Researcher: Which surface of the target does this nanobody cover?

Modeller: It covers a patch of acidic loops and neighbouring helix on a carrier domain-containing protein from Streptomycetaceae. Every structure and outcome here comes from computation, with nothing measured.

Researcher: The target sequence is: MGESFVLNAESDEPTPTEARVTAIWAEVLQHDAFGPDDNFFAVGGHSMTATLVTYQLRDEWGVEFPLTLIFEHSTVRELASMIDRAKAEAVDSDTVTG

The starting nanobody, numbered sequentially along its chain, is: EVQLLESGGGLVQPGGSLRLSCAASGFTFSSYAMSWVRQAPGKGPEWVSAISPIMGTTDYADSVKGRFTISRDNSKNTLYLQMNSLRAEDTAVYYCAKLRSWSSRTIDYRGQGTLVTVSS

Modelled complex:
């Protein structure tokens, strides 16, 4: 039986990016029987649905993610984290600091 | 703090019905899959059923399929288990559980349980 211990300061609330990635997965998979640490392929994902998810992620964030993305980052948590880092890096090129 | 408070257990005759409830607090209920797990006297825990957060996708152990129905009301932060056609082998303490993983049935938290006794 897995015992809970405090792993993060966010206490189990999904981040905004996790929530959006979750919605995209649910739309493509046609169910939401998964959590942020579930592997896409363990919850009904296949190569075709992985491709569809990747296209929707490209459309949502305007980044041309490679079609291998879901195979390399197979959970909502991993995908959301990578997307947030990519957005942060893009914004840094436009930021002026005093 | 996560809290899961089960209720609705009791003594019932074979063939009877009970409805269990689980009041949840301390987390965003609608963001997580939920499950029922039971533990019969002298046995290890047995997964019973699970329900997805929003779309209501369900899964059941073969031993209860067709007799038990899991449901949730996200506006009331409440999980339910309707148990019909009860048998003596359904006698157990029933636990409400917050899932961390659907595919592995990994549990974050469970409540203290409610006893269901099916006996003539």
């Amino acid at each position: 039986m897995g015992e809970s211990f405090v792993l993060n300061a966010e206490s189990d609330e999904p981040t905004p990016t996790e929530a959006r990635v979750t919605a995209i997965w649910a739309e493509v998979l046609q169910h939401d029987a998964f959590g942020p640490d579930d592997n896409f392929f363990a919850v009904g994902g296949h190569s075709m649905t992985a491709t569809l998810v990747t296209y929707q992620l490209r459309d949502e964030w305007g980044v041309e993610f490679p079609l291998t993305l879901i195979f390399e980052h197979s959970t909502v948590r991993e995908l959301a984290s990578m997307i947030d880092r990519a957005k942060a890096e893009a914004v840094d090129s436009d930021t002026v600091t005093g | 703090e996560v809290q899961l408070l089960e209720s609705g257990g009791g003594l019932v005759q074979p063939g009877g019905s009970l409805r269990l409830s689980c009041a949840a607090s301390g987390f965003t209920f609608s963001s997580y899959a939920m499950s029922w797990v039971r533990q019969a006297p002298g046995k290890g825990p047995e997964w019973v059923s699970a329900i997805s957060p929003i779309m209501g996708t369900t899964d059941y152990a073969d031993s209860v399929k067709g007799r038990f129905t899991i449901s949730r009301d996200n506006s009331k932060n409440t999980l339910y288990l309707q148990m019909n056609s009860l048998r003596a082998e359904d006698t157990a303490v029933y636990y409400c559980a917050k899932l961390r993983s659907w595919s592995s049935r990994t549990i974050d938290y469970r409540g203290q349980g409610t006893l269901v006794t099916v006996s003539s």

In the binder's CDR3, Ser101 hydrogen-bonds to target Asp38. What does S101Y do?

Modeller: It is expected to reduce affinity. No reliable pose emerges, but a bulky ring probably cannot place its hydroxyl where serine does.

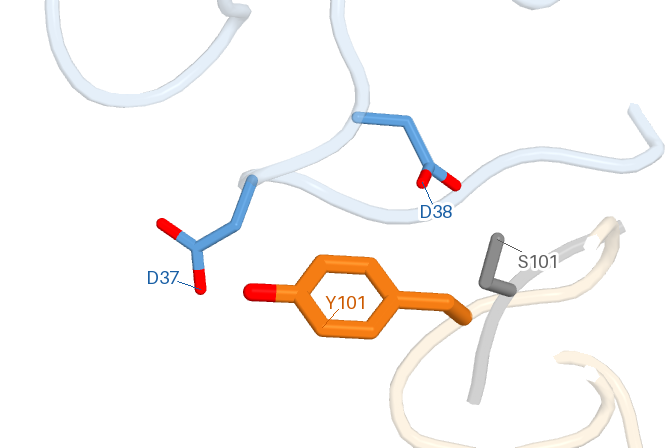
S101Y near target Asp37 and Asp38, with the old side chain gray, the new one orange and target residues blue. Each close-up shows one of several predicted models, with close polar atoms joined by dashes; the text follows the consensus of the predictions, so the two can differ.

Researcher: Binder Trp102 rests on target Ala33 and Phe34, and its backbone bonds to Asp38. What about W102L together with S101L?

Modeller: The modelled interaction gets weaker, and the pose is uncertain. Losing either the serine hydroxyl or the broad indole surface could be responsible.

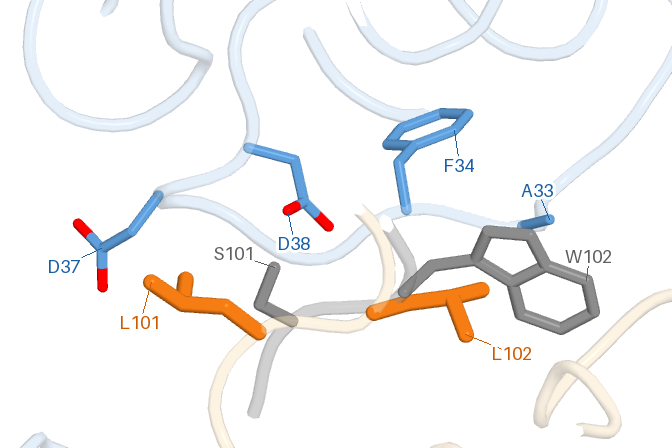
S101L and W102L beside target Ala33, Phe34, Asp37 and Asp38.

Researcher: Binder Tyr32 bonds to the backbone of target Asp12, while binder Pro53 lies against target Asp32. How do Y32R and P53I fare together?

Modeller: That variant is predicted to bind more weakly. Its placement is unresolved, and the trial cannot separate losing tyrosine's bond from losing proline's rigidity.

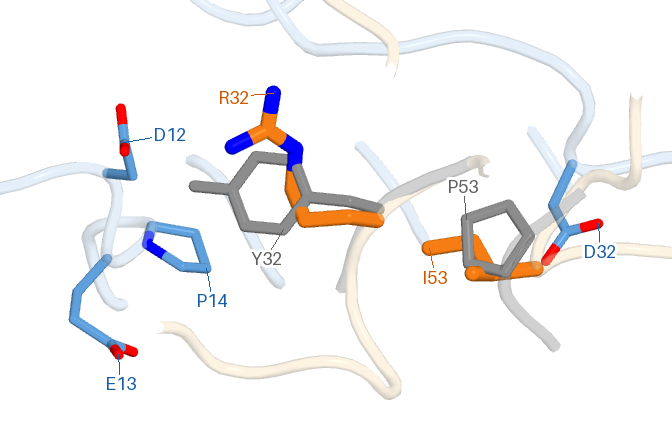
Y32R and P53I overlaid on the earlier pose, with target Asp12, Glu13, Pro14 and Asp32.

Researcher: In CDR2, Ser52 hydrogen-bonds to target Asp32 and nestles against it and Ala33. What follows from S52I?

Modeller: Predicted affinity falls, with no dependable structure to inspect. Isoleucine has no hydroxyl to offer the carboxylate, and its branched side chain may crowd the loop.

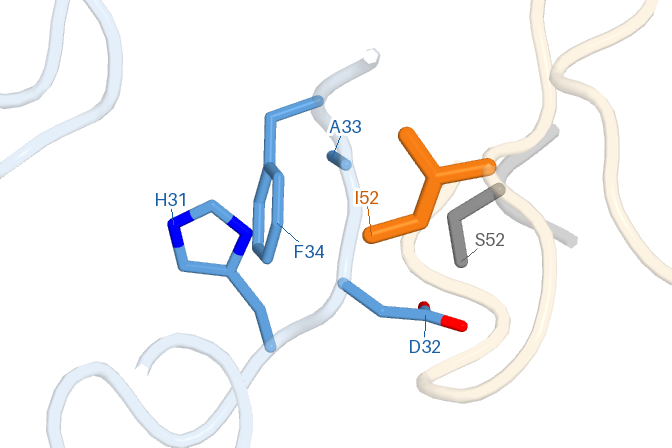
S52I overlaid on the earlier pose, beside target His31 through Phe34.

Researcher: Suppose S52G comes with D108I, at a CDR3 position with no lasting target contact?

Modeller: Predicted affinity is about the same, so the start remains the parent sequence. The pose shifts: Gly52 only grazes target Asp32, and Ile108 meets target Asp12. Binder Phe27, Ile54 and Gly56 gain contacts with target Pro14, Ala23 and Asp32, respectively. Gains and losses may cancel.

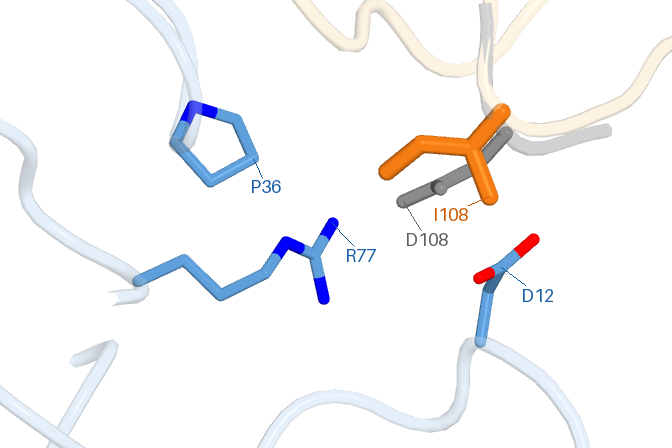
D108I near target Asp12, Pro36 and Arg77, with the old binder overlaid on the new pose.

Researcher: Ser31 in CDR1 sits against target Pro14. What happens with S31Y?

Modeller: This variant is predicted to bind more tightly and becomes the parent sequence. Tyr31 still touches Pro14, in a shifted pose. Aromatic rings stack well against proline, so a broader contact is a plausible reason.

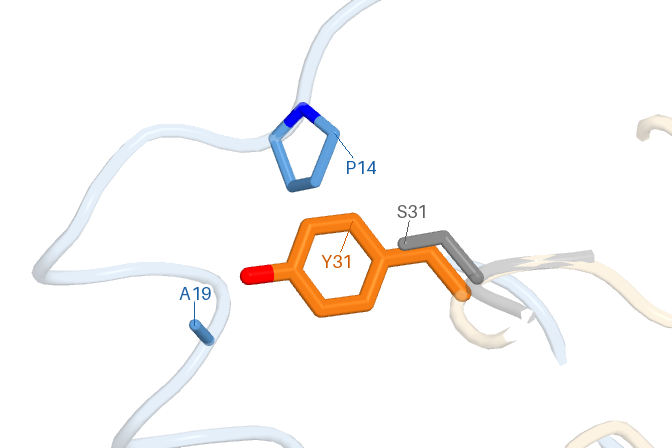
S31Y beside target Pro14 and Ala19.

Researcher: On that parent, what about S52G alone, at the serine bonded to target Asp32?

Modeller: The modelled interaction weakens. Glycine hardly reaches Asp32, and although the binder shifts so that its Gly56 and Thr57 bond to that aspartate, they apparently do not replace serine. D108I may have offset this cost earlier, though the parent differed.

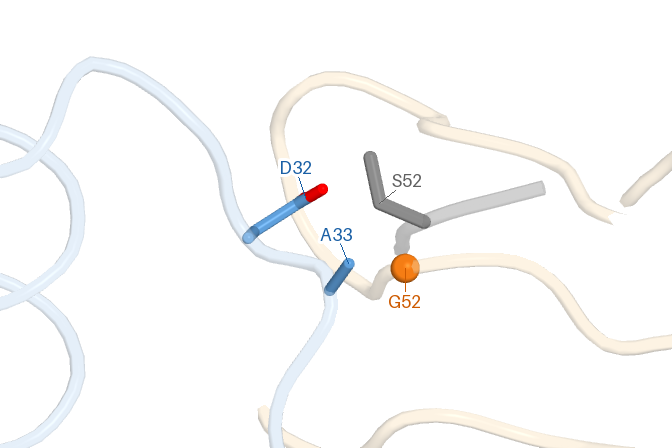
S52G beside target Asp32 and Ala33.

Researcher: Binder Ile54 bonds to target Asp32 through its backbone. What does I54P do?

Modeller: It is expected to reduce affinity sharply. There is no trustworthy pose, but proline lacks an amide hydrogen to donate to the carboxylate and may also distort CDR2.

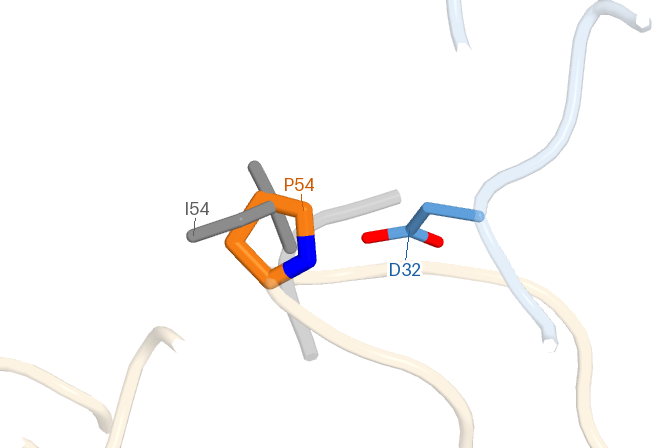
I54P overlaid on the earlier pose, beside target Asp32.

Researcher: And S52F with I54L, changing two binder residues that bond to target Asp32?

Modeller: The pair is predicted to bind far more weakly, with no settled placement. Leucine keeps its backbone amide, so crowding by phenylalanine seems likelier, but neither change is isolated.

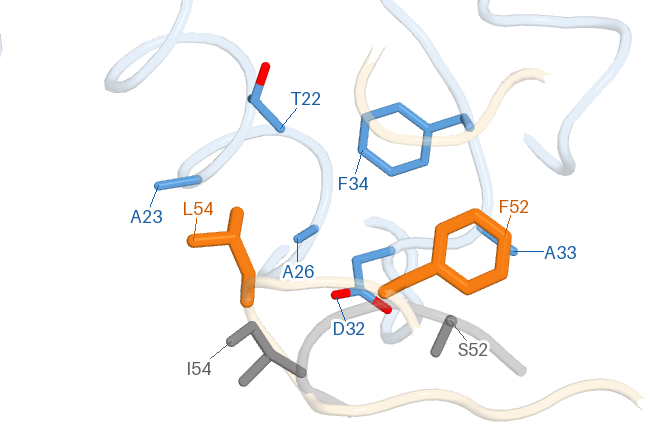
S52F and I54L with target Thr22, Ala23, Ala26 and Asp32 through Phe34.

Researcher: Ser104 in CDR3 only brushes target Asp38. How does S104H fare?

Modeller: The modelled interaction gets much weaker, and no clear pose results. That faint contact does not explain so large an effect; perhaps there is too little room for a ring.

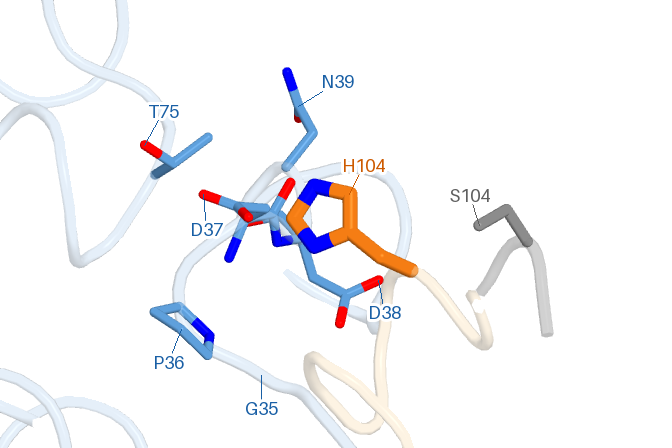
S104H overlaid on the earlier pose, near target Gly35 through Asn39 and Thr75.

Researcher: In this parent, binder Arg100 lightly touches target Gly35 through Asp38. What about R100Y?

Modeller: It is expected to reduce affinity. The new contacts are uncertain, but a positive charge probably suits this acidic loop even without close packing.

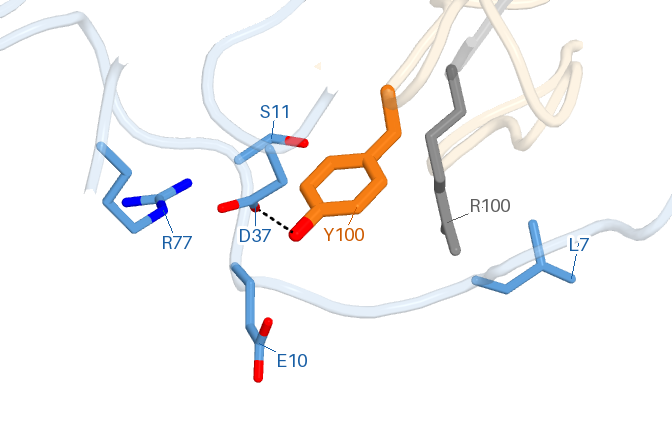
R100Y with target Leu7, Glu10, Ser11, Asp37 and Arg77.

Researcher: Met55 in CDR2 lies along target Gln30, His31 and Asp32, with a backbone bond to the last. What comes of M55T?

Modeller: Predicted binding is much weaker, and the pose is undetermined. Short, branched threonine probably cannot cover the stretch that flexible methionine spans.

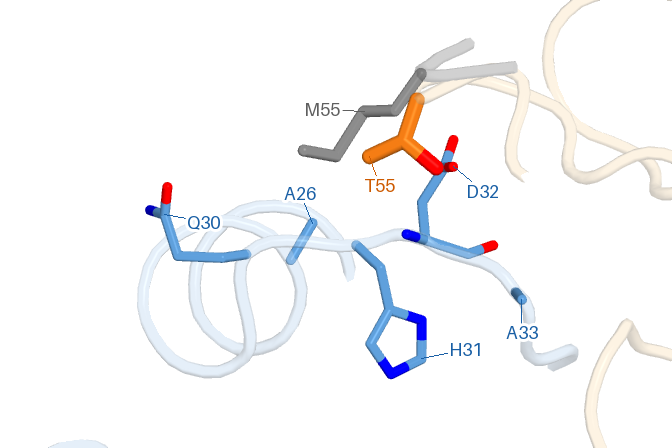
M55T overlaid on the earlier pose, near target Ala26 and Gln30 through Ala33.

Researcher: What if Y31R and S52K replace the binder's ring on target Pro14 and its hydroxyl at target Asp32?

Modeller: Together they are expected to reduce affinity greatly. No firm pose shows which matters more. Added positive charge apparently cannot make up for local fit, even on an acidic target.

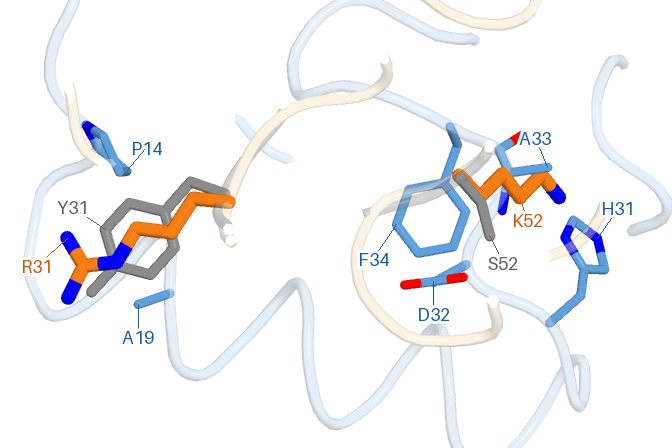
Y31R and S52K overlaid on the earlier pose, with target Pro14, Ala19 and His31 through Phe34.

Researcher: Thr57 in CDR2 touches target Ala33. What does T57I do?

Modeller: The modelled interaction gets much stronger, and the change joins S31Y in the parent sequence. Ile57 covers target His31 as well as Ala33, probably because a larger nonpolar side chain suits that surface. CDR1 may contribute too: Tyr31 now touches and hydrogen-bonds to target Thr22, and Tyr32 reaches target Pro36.

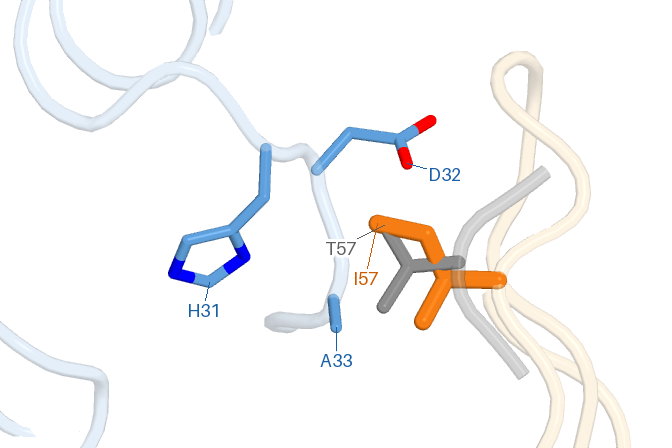
T57I beside target His31, Asp32 and Ala33.

Researcher: The binder's own Ala33 has no stable contact, and its Ser104 skims target Asp38. What about A33P with S104T?

Modeller: The pair is expected to enhance affinity, and both enter the parent sequence. Pro33 settles against target Phe34 and Gly35, while Thr104 still only skims Asp38. The new packing suggests a role for proline, but this trial cannot assign the credit.

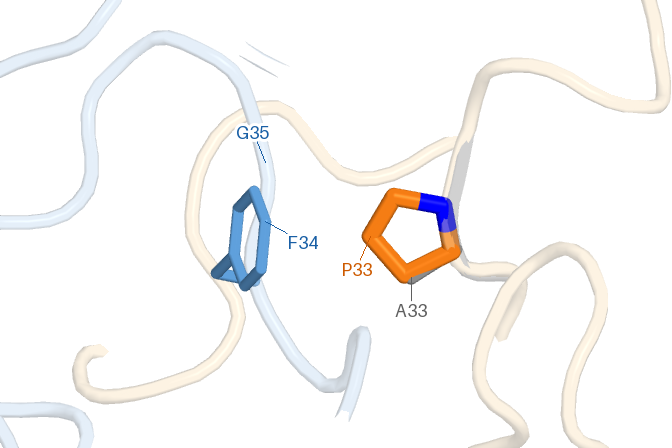
A33P beside target Phe34 and Gly35.

Researcher: Binder Gly26 is just within reach of target Asp12. How does G26S compare?

Modeller: Predicted affinity is essentially unchanged, so the parent sequence stays. Ser26 makes no consistent contact, suggesting a peripheral position. Binder Ser103 gains a contact with target Ala42, without evident benefit.

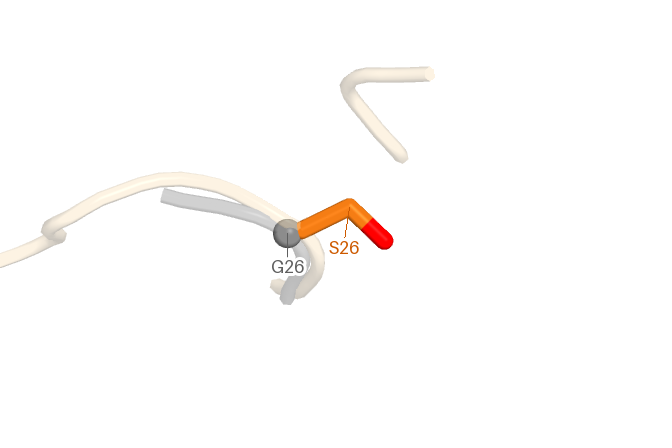
G26S, with no target residue close enough to draw.

Researcher: And S101E, at the binder serine that bonds to target Asp38?

Modeller: It is predicted to bind far more weakly. Glu101 lies against target Gly35 and Pro36 in a shifted pose. Binder Met55 gains target Ala26, but binder Val2 and Tyr32 lose target Asp12, and Tyr32 also leaves Pro36. As with tyrosine here, losing the small donor probably hurts, now compounded by charge repulsion.

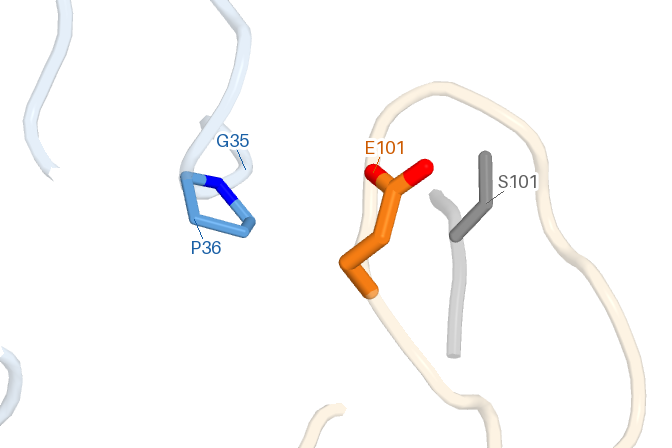
S101E near target Gly35 and Pro36, with the old binder overlaid on the new pose.

Researcher: Which design comes out best overall?

Modeller: The one carrying S31Y, A33P, T57I and S104T, which is predicted to bind far more tightly than the start. Its sequence is: EVQLLESGGGLVQPGGSLRLSCAASGFTFSYYPMSWVRQAPGKGPEWVSAISPIMGITDYADSVKGRFTISRDNSKNTLYLQMNSLRAEDTAVYYCAKLRSWSTRTIDYRGQGTLVTVSS

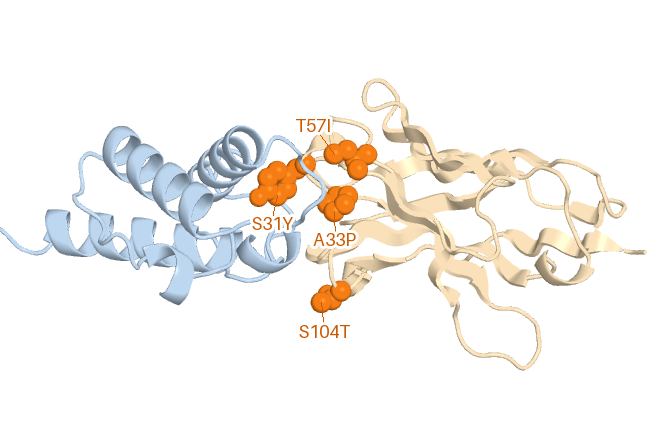
The whole final complex, with the target pale blue, the binder pale orange and side chains that differ from the start as orange spheres.

Researcher: What does this target want from a binder?

Modeller: The predictions favor closely fitted hydrogen-bond donors around two target aspartates. Asp32 takes the binder's Ser52 hydroxyl and the backbones of Ile54 and Met55. Asp38 takes binder Ser101, Ser103 and the Trp102 backbone. In the final model, binder Lys98 and Arg100 add salt bridges to target Asp12 and Asp37.

Around those anchors, they favor broad packing from the binder: an aromatic ring at 31, a long flexible side chain at 55 and a branched hydrophobic one at 57. Tyr32, Pro33, Pro53 and Trp102 also contact the target, though their changes appear only in pairs. The predictions argue against glycine or bulk at 52, proline at 54, tyrosine at 100, a large or acidic residue at 101, and histidine at 104.